# A minibinder along the strands and helix of SecB

The starting design is a 92-residue minibinder that lays one strand alongside a strand of its target and rests two helices on the nearby surface. The target is the preprotein translocase subunit SecB from Clostridia, or possibly one domain of it.

Target sequence: MDSKKVLADFQLAGNRVSNFSIETKSLDTRSNTVDLNYDIDYNILEIIEDEERYVGLLEFIIIVKAKIKNSILFKINLKMEGIFIGNPKKLTLEHFEDMLELNGIATLSHLSRSYIISVSSLSGLNPPVKLPMINVHKLRELKDKKNEK

Starting binder sequence: HNYNDIGAAEIIKILQKVAPEIRAIIRKNQAKLAKLDKDAVEIVELIVKEGPIELTIEIIVEKKDGEITTTINIYTKDTEFDQIWEDLKTGN

Predicted complex (target, then binder):
């Protein structure tokens, strides 16, 4: 089967981690509960439309903080960018924008999760930092409320 | 163009190759600073190039008020990502 004939109408064309940092402190965690906090945001940076395709540049931003009592055990800052392509014969522009905020963000969050696991283990964290699954519908809902102001 | 080439996965492969060197740098500088009775900072920079990807890896080990903090900053230059964006933006 020719793989080009089964290509989806919405695809990731490329991605990169534009910025990443992890800061760790050497603290004894054995007798304490680690409190994890996540700050997650995204931006659609640009959308280009022509007769042949929609192209979108999407940015996913996450900050992870782990605390024991009042001390920060580690802090992670990540920015992931993705380029997505949509088929205008199958999607309206409005539908493509919707897919960026849902399918696009889900894709970047999964890539970010894999990246954070790999690099947190590099810094000696045990266990590695594992980003939980993100409810992209809720994330967009919260983002929409902020933008309505 | 092959849409299965994911830049984050390529960066992970590069980091896995250099992980022993990064860990050795961290361990060495943590041990060095642990012996000091004063505040200090050590900064080490690694530049790793693999195909279209160039990573600048900045390792900062700081002792302040008796606490040691280790920071890894990774900056990425990806000429393949840049080319994909420019090609799609201009219709090429």

Every structure and binding effect described here is computed, not measured.

Binder strand 3 pairs its backbone with target Phe20, Ile22 and Thr24. Binder helix 1 lies against the target helix bearing Tyr115, Ser118 and Leu122, while binder helix 2 covers the target sheet around Arg16, Val55 and Ile83. Each trial makes a substitution in the running best, initially this starting design.

## The two helices and the middle of strand 3

Trial 1. What happens when K89T puts a short, uncharged threonine into binder helix 2?

Result: Predicted affinity is about the same, and the substitution is not kept. Binder Lys89 rests against target Ile48, and Thr89 reaches both that residue and target Val55. Binder Thr71 and Ile84 also pick up contacts with target Glu23 and Ala13, respectively. Added contacts need not make a better design.

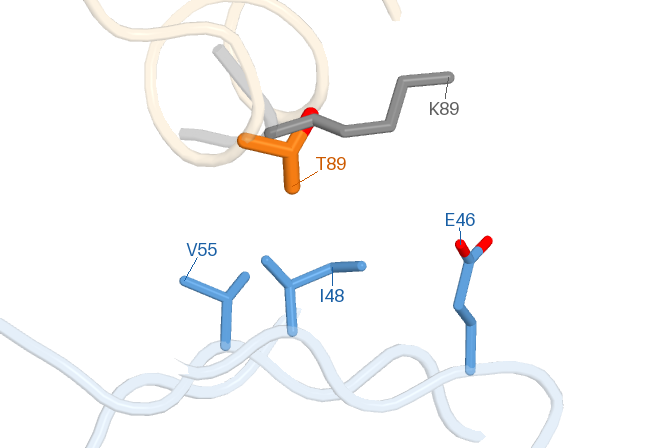
K89T near target Glu46, Ile48 and Val55, with the old side chain gray, the new one orange and target residues blue. Only one of the repeated predictions is pictured each time, with dashes for its possible hydrogen bonds; the text follows the consensus of the predictions, so the two can differ.

Trial 2. How does a larger hydrophobic side chain, A8L, fare in binder helix 1?

Result: It comes out level in the prediction, so alanine stays. Binder Ala8 makes a backbone hydrogen bond to target Asn15 and touches target Met80. Leucine instead meets target Leu111 and Tyr115, in what may be a roughly even exchange.

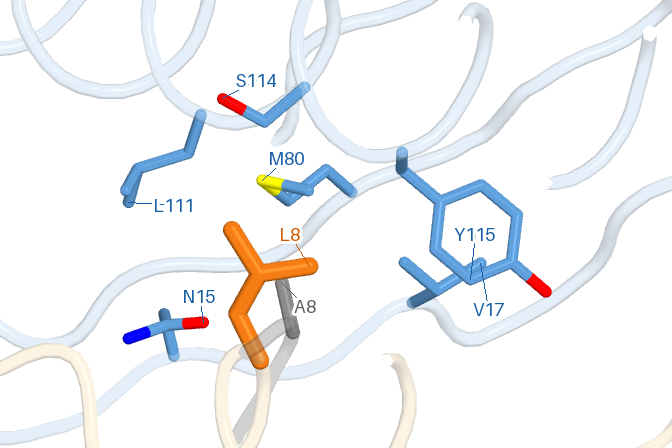
A8L with target Asn15, Met80, Leu111 and Tyr115.

Trial 3. What does I72E, which brings a negative charge to binder strand 3, do?

Result: It is predicted to weaken binding greatly and is discarded. Binder Ile72 pairs its backbone with target Ile22 and nestles its side chain among target Ile22, Leu122 and Ser123. The glutamate variant cannot be placed reliably on the target. A likely reason is that this largely nonpolar site offers a polar group little in return for shedding its water.

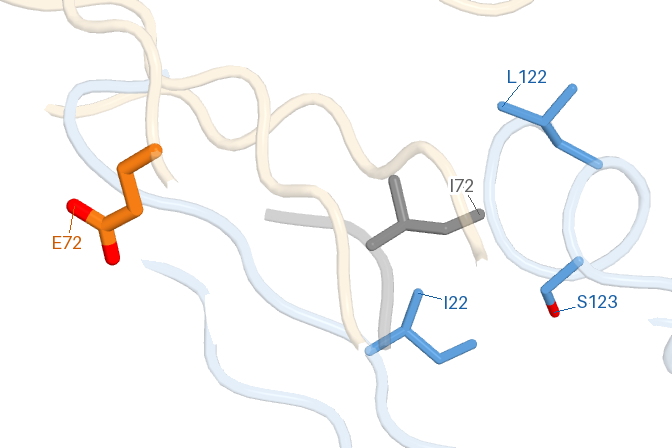
I72E laid onto the earlier design's pose, beside target Ile22, Leu122 and Ser123.

Trial 4. What follows when W85L trades the large aromatic side chain in binder helix 2 for leucine?

Result: Predicted binding hardly changes, and the running best keeps tryptophan. Binder Trp85 spreads across target Glu46, Ile48, Val55, Leu57 and Ile83, of which leucine retains only Ile83. Meanwhile binder Lys89 gains a salt bridge to target Glu46, which may offset the lost packing.

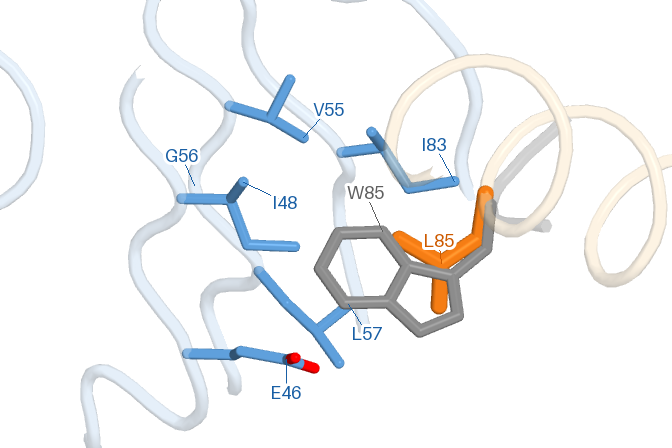
W85L among target Glu46, Ile48, Val55, Leu57 and Ile83.

Trial 5. Back in binder strand 3, how does a small, neutral serine do, as I72S?

Result: The variant comes out far behind in the prediction, and isoleucine remains. Where binder Ile72 fits against target Ile22, Leu122 and Ser123, serine yields no trustworthy bound arrangement. Since serine is uncharged, the loss of hydrophobic bulk is the simpler explanation for both substitutions here.

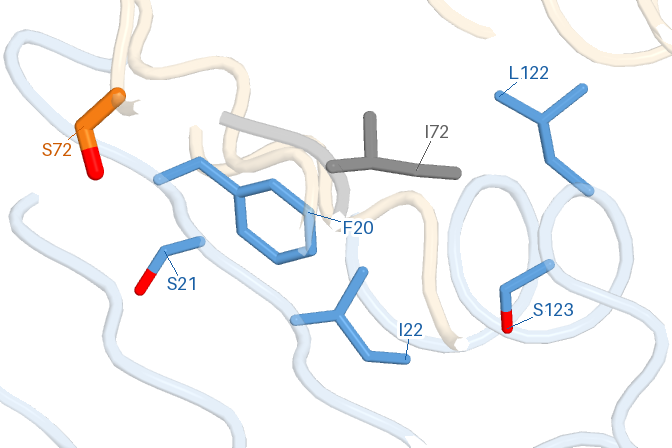
I72S laid onto the earlier design's pose, with target Phe20, Ile22, Leu122 and Ser123.

Trial 6. What if K89M removes the charge at this helix 2 position but keeps a long side chain?

Result: Predicted affinity holds steady, so the starting design is still the running best. Methionine leans on target Ile48 just as lysine does, and binder Ile11 gains a contact with target Val17. Taken with the threonine variant, this suggests that the charge is dispensable in this design.

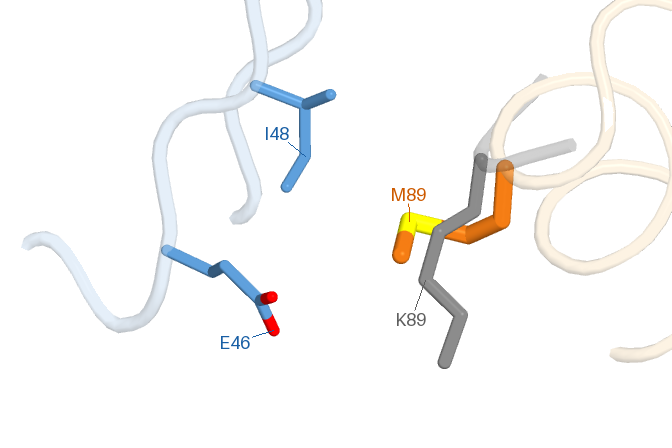
K89M beside target Glu46 and Ile48.

## Around the target's sheet and helix

Trial 7. What is the effect of Y75K, an aromatic ring exchanged for a flexible, positive side chain in binder strand 3?

Result: It is predicted to improve binding, and the variant becomes the running best. Binder Tyr75 only grazes target Asn19, and Lys75 makes similarly light contact with target Ser18 and Asn19. These contacts do not explain the gain.

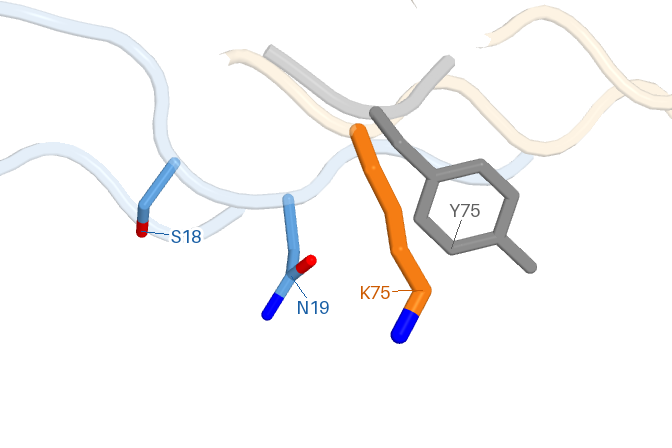
Y75K next to target Ser18 and Asn19.

Trial 8. How does the design respond to R23Q, a neutral amide in place of arginine in binder helix 1?

Result: The prediction is essentially a tie, and arginine stays. Either side chain just brushes target Ser121 and Leu122, so there is probably little interaction at stake.

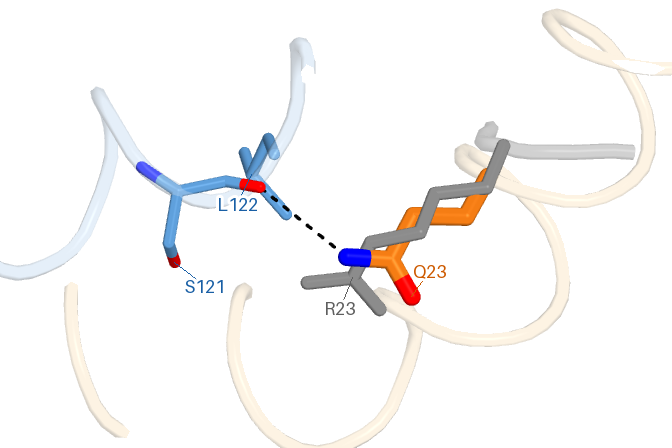
R23Q near target Ser121 and Leu122.

Trial 9. Where does F81D, aspartate for phenylalanine in binder helix 2, leave the design?

Result: Predicted affinity decreases sharply, and the substitution is dropped. Binder Phe81 covers target Gly14, Asn15, Arg16, Leu57, Glu81 and Ile83, whereas aspartate scarcely reaches Arg16. Binder Trp85 shifts toward target Gly14, Asn15 and Arg16, leaving target Glu46 and Ile48, and binder Ile84 loses target Ile83. A flat ring probably suits the surface left open by the glycine, and a short acid cannot replace it, even with an arginine nearby.

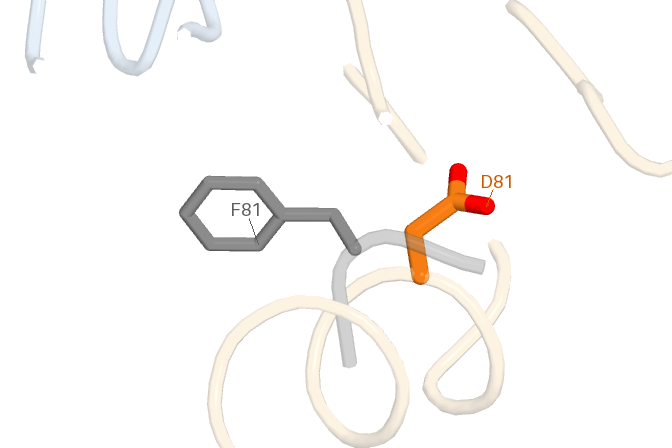
F81D with the old binder laid onto the new pose and no target residue close enough to be drawn.

Trial 10. What comes of N92Y, which places an aromatic ring on the binder's C-terminal residue?

Result: Predicted binding stays about where it was, and asparagine is retained. Both residues make only glancing contact with target Arg53, so the ring appears to find no surface to settle on. Elsewhere, binder Thr70 gains a backbone hydrogen bond to target Thr24, without evident benefit.

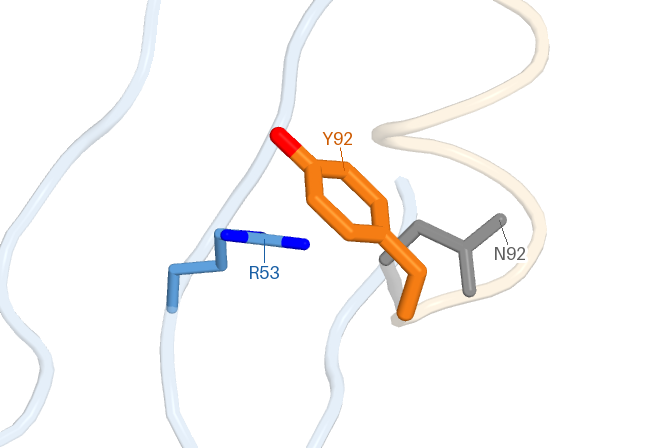
N92Y beside target Arg53.

Trial 11. And G91N, which adds a polar side chain in the same terminal loop?

Result: It comes out even with the running best in the prediction and is not carried forward. Binder Gly91 skims target Asp50 and Arg53, while asparagine has no lasting contact. Binder Leu88 also loses a backbone hydrogen bond to target Arg53, which suggests that this bond contributes little.

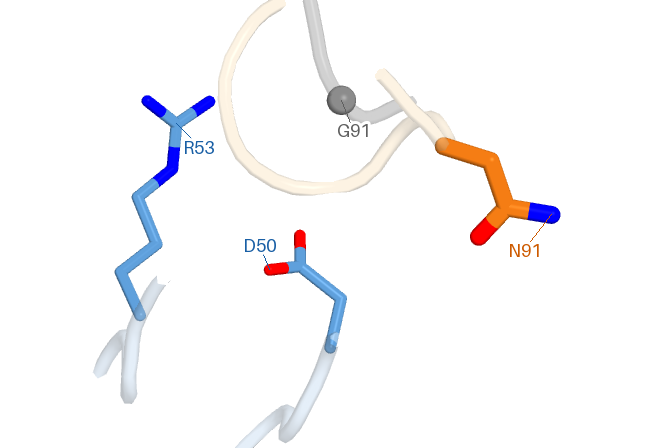
G91N near target Asp50 and Arg53.

## The beginnings of strand 3 and helix 1

Trial 12. What does reversing a charge in binder strand 3, with E67R, do?

Result: The substitution is predicted to impair binding, so glutamate stays. Binder Glu67 forms a salt bridge with target Lys25, and arginine puts a positive charge beside that same lysine. Attraction turned to repulsion is the likely cause.

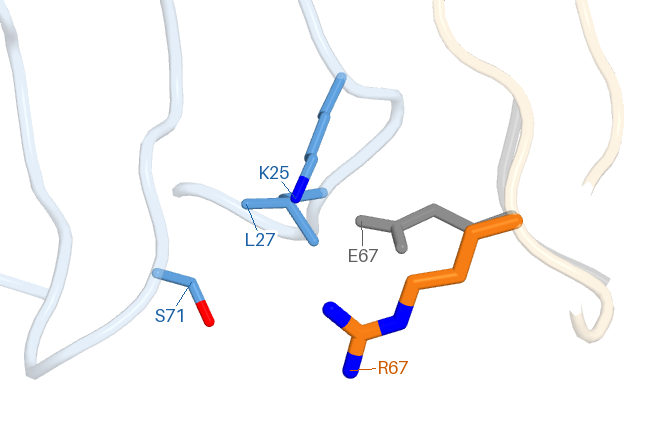
E67R with target Lys25, Leu27 and Ser71.

Trial 13. How does A8G, the removal of a methyl group from binder helix 1, turn out?

Result: Predicted affinity decreases, and the running best is unchanged. Binder Ala8 makes a backbone hydrogen bond to target Asn15, which glycine hardly contacts. Leucine gave up that bond without penalty, however, so its loss is an incomplete explanation. Glycine offers no replacement packing, and its flexibility may also loosen the helix.

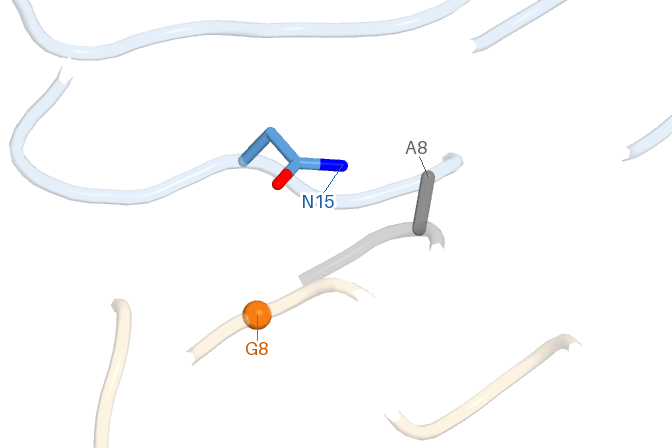
A8G beside target Asn15, with the old binder laid onto the new pose.

Trial 14. What happens when I6N makes a hydrophobic residue polar in the loop before binder helix 1?

Result: This variant comes out ahead in the prediction and becomes the running best, with Lys75 still in place. Binder Ile6 has no stable contact with the target, but Asn6 hydrogen bonds to target Asn15. Binder Gly7 also pairs its backbone with that residue, and binder Leu15 meets target Leu122. The amide plausibly helps fasten the loop and seat the helix that follows.

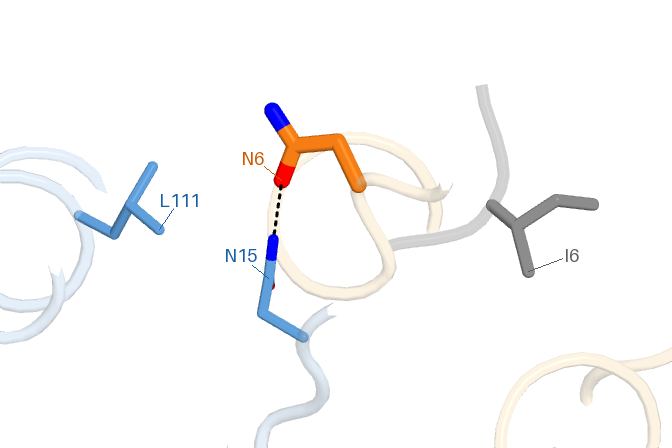
I6N near target Asn15 and Leu111, with the old binder laid onto the new pose.

Trial 15. Does side-chain branching matter when I68L swaps one isomer for another in binder strand 3?

Result: There is no appreciable change in predicted affinity, and isoleucine is kept. Both residues hydrogen bond to target Ser26 backbone to backbone, an interaction that either side chain can support.

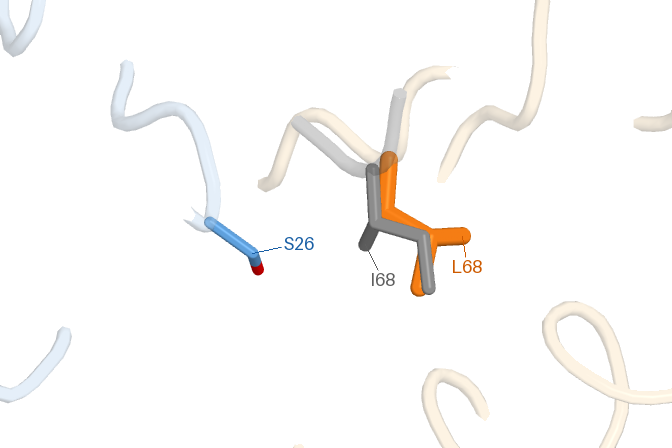
I68L beside target Ser26.

Trial 16. With Asn6 now in the binder, what does A8T, a branched side chain bearing a hydroxyl, do in helix 1?

Result: The two designs are about level in the prediction, so alanine remains. In place of alanine's backbone bond, binder Thr8 makes its own hydrogen bond to target Asn15 and touches target Met80 and Tyr115. Binder Asp5 gains target Leu12, and binder Leu15 trades target Val119 for Tyr115. But binder Asn6 and Gly7 lose their bonds to target Asn15, so gains and losses may cancel.

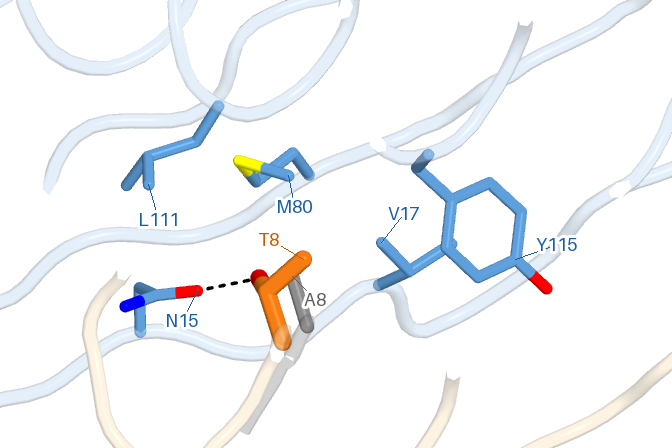
A8T among target Asn15, Met80 and Tyr115.

## The whole interface

The best design overall carries Y75K and I6N, and it comes out far ahead of the start in the prediction.

Final binder sequence: HNYNDNGAAEIIKILQKVAPEIRAIIRKNQAKLAKLDKDAVEIVELIVKEGPIELTIEIIVEKKDGEITTTINIKTKDTEFDQIWEDLKTGN

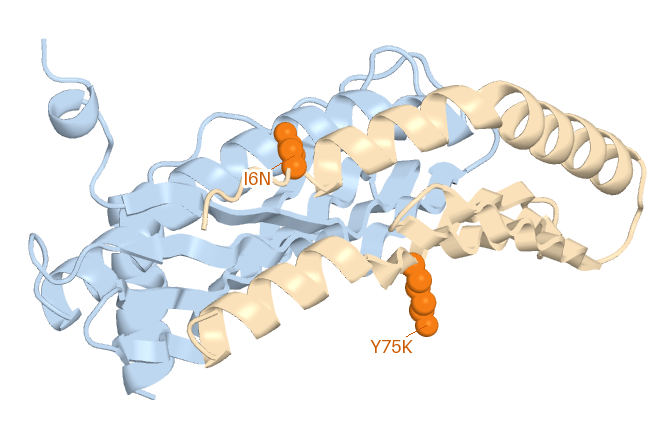
The final complex, with the target pale blue, the binder pale orange and the side chains changed by I6N and Y75K as orange spheres.

What, then, does this target want from a binder? Above all, the predictions favor two hydrophobic anchors: an aliphatic side chain such as isoleucine at binder position 72, against target Ile22 and Leu122, and a ring such as phenylalanine at position 81, over the sheet around target Gly14 and Ile83. The polar replacements tried there cause the largest predicted losses. Backbone pairing along binder strand 3 and the packing of helix 1 against target Tyr115 and Leu122 surround these anchors in the modelled complex.

The predictions also favor an acid at binder position 67, facing target Lys25, and asparagine at position 6, within reach of target Asn15. They prefer lysine to tyrosine at position 75, for reasons the contacts leave open. Binder positions 23, 68, 85, 89, 91 and 92 tolerate the substitutions tried, and position 8 accepts alanine, leucine or threonine. What the predictions advise against is glycine at 8, a positive charge at 67, and giving up hydrophobic bulk at 72 or 81.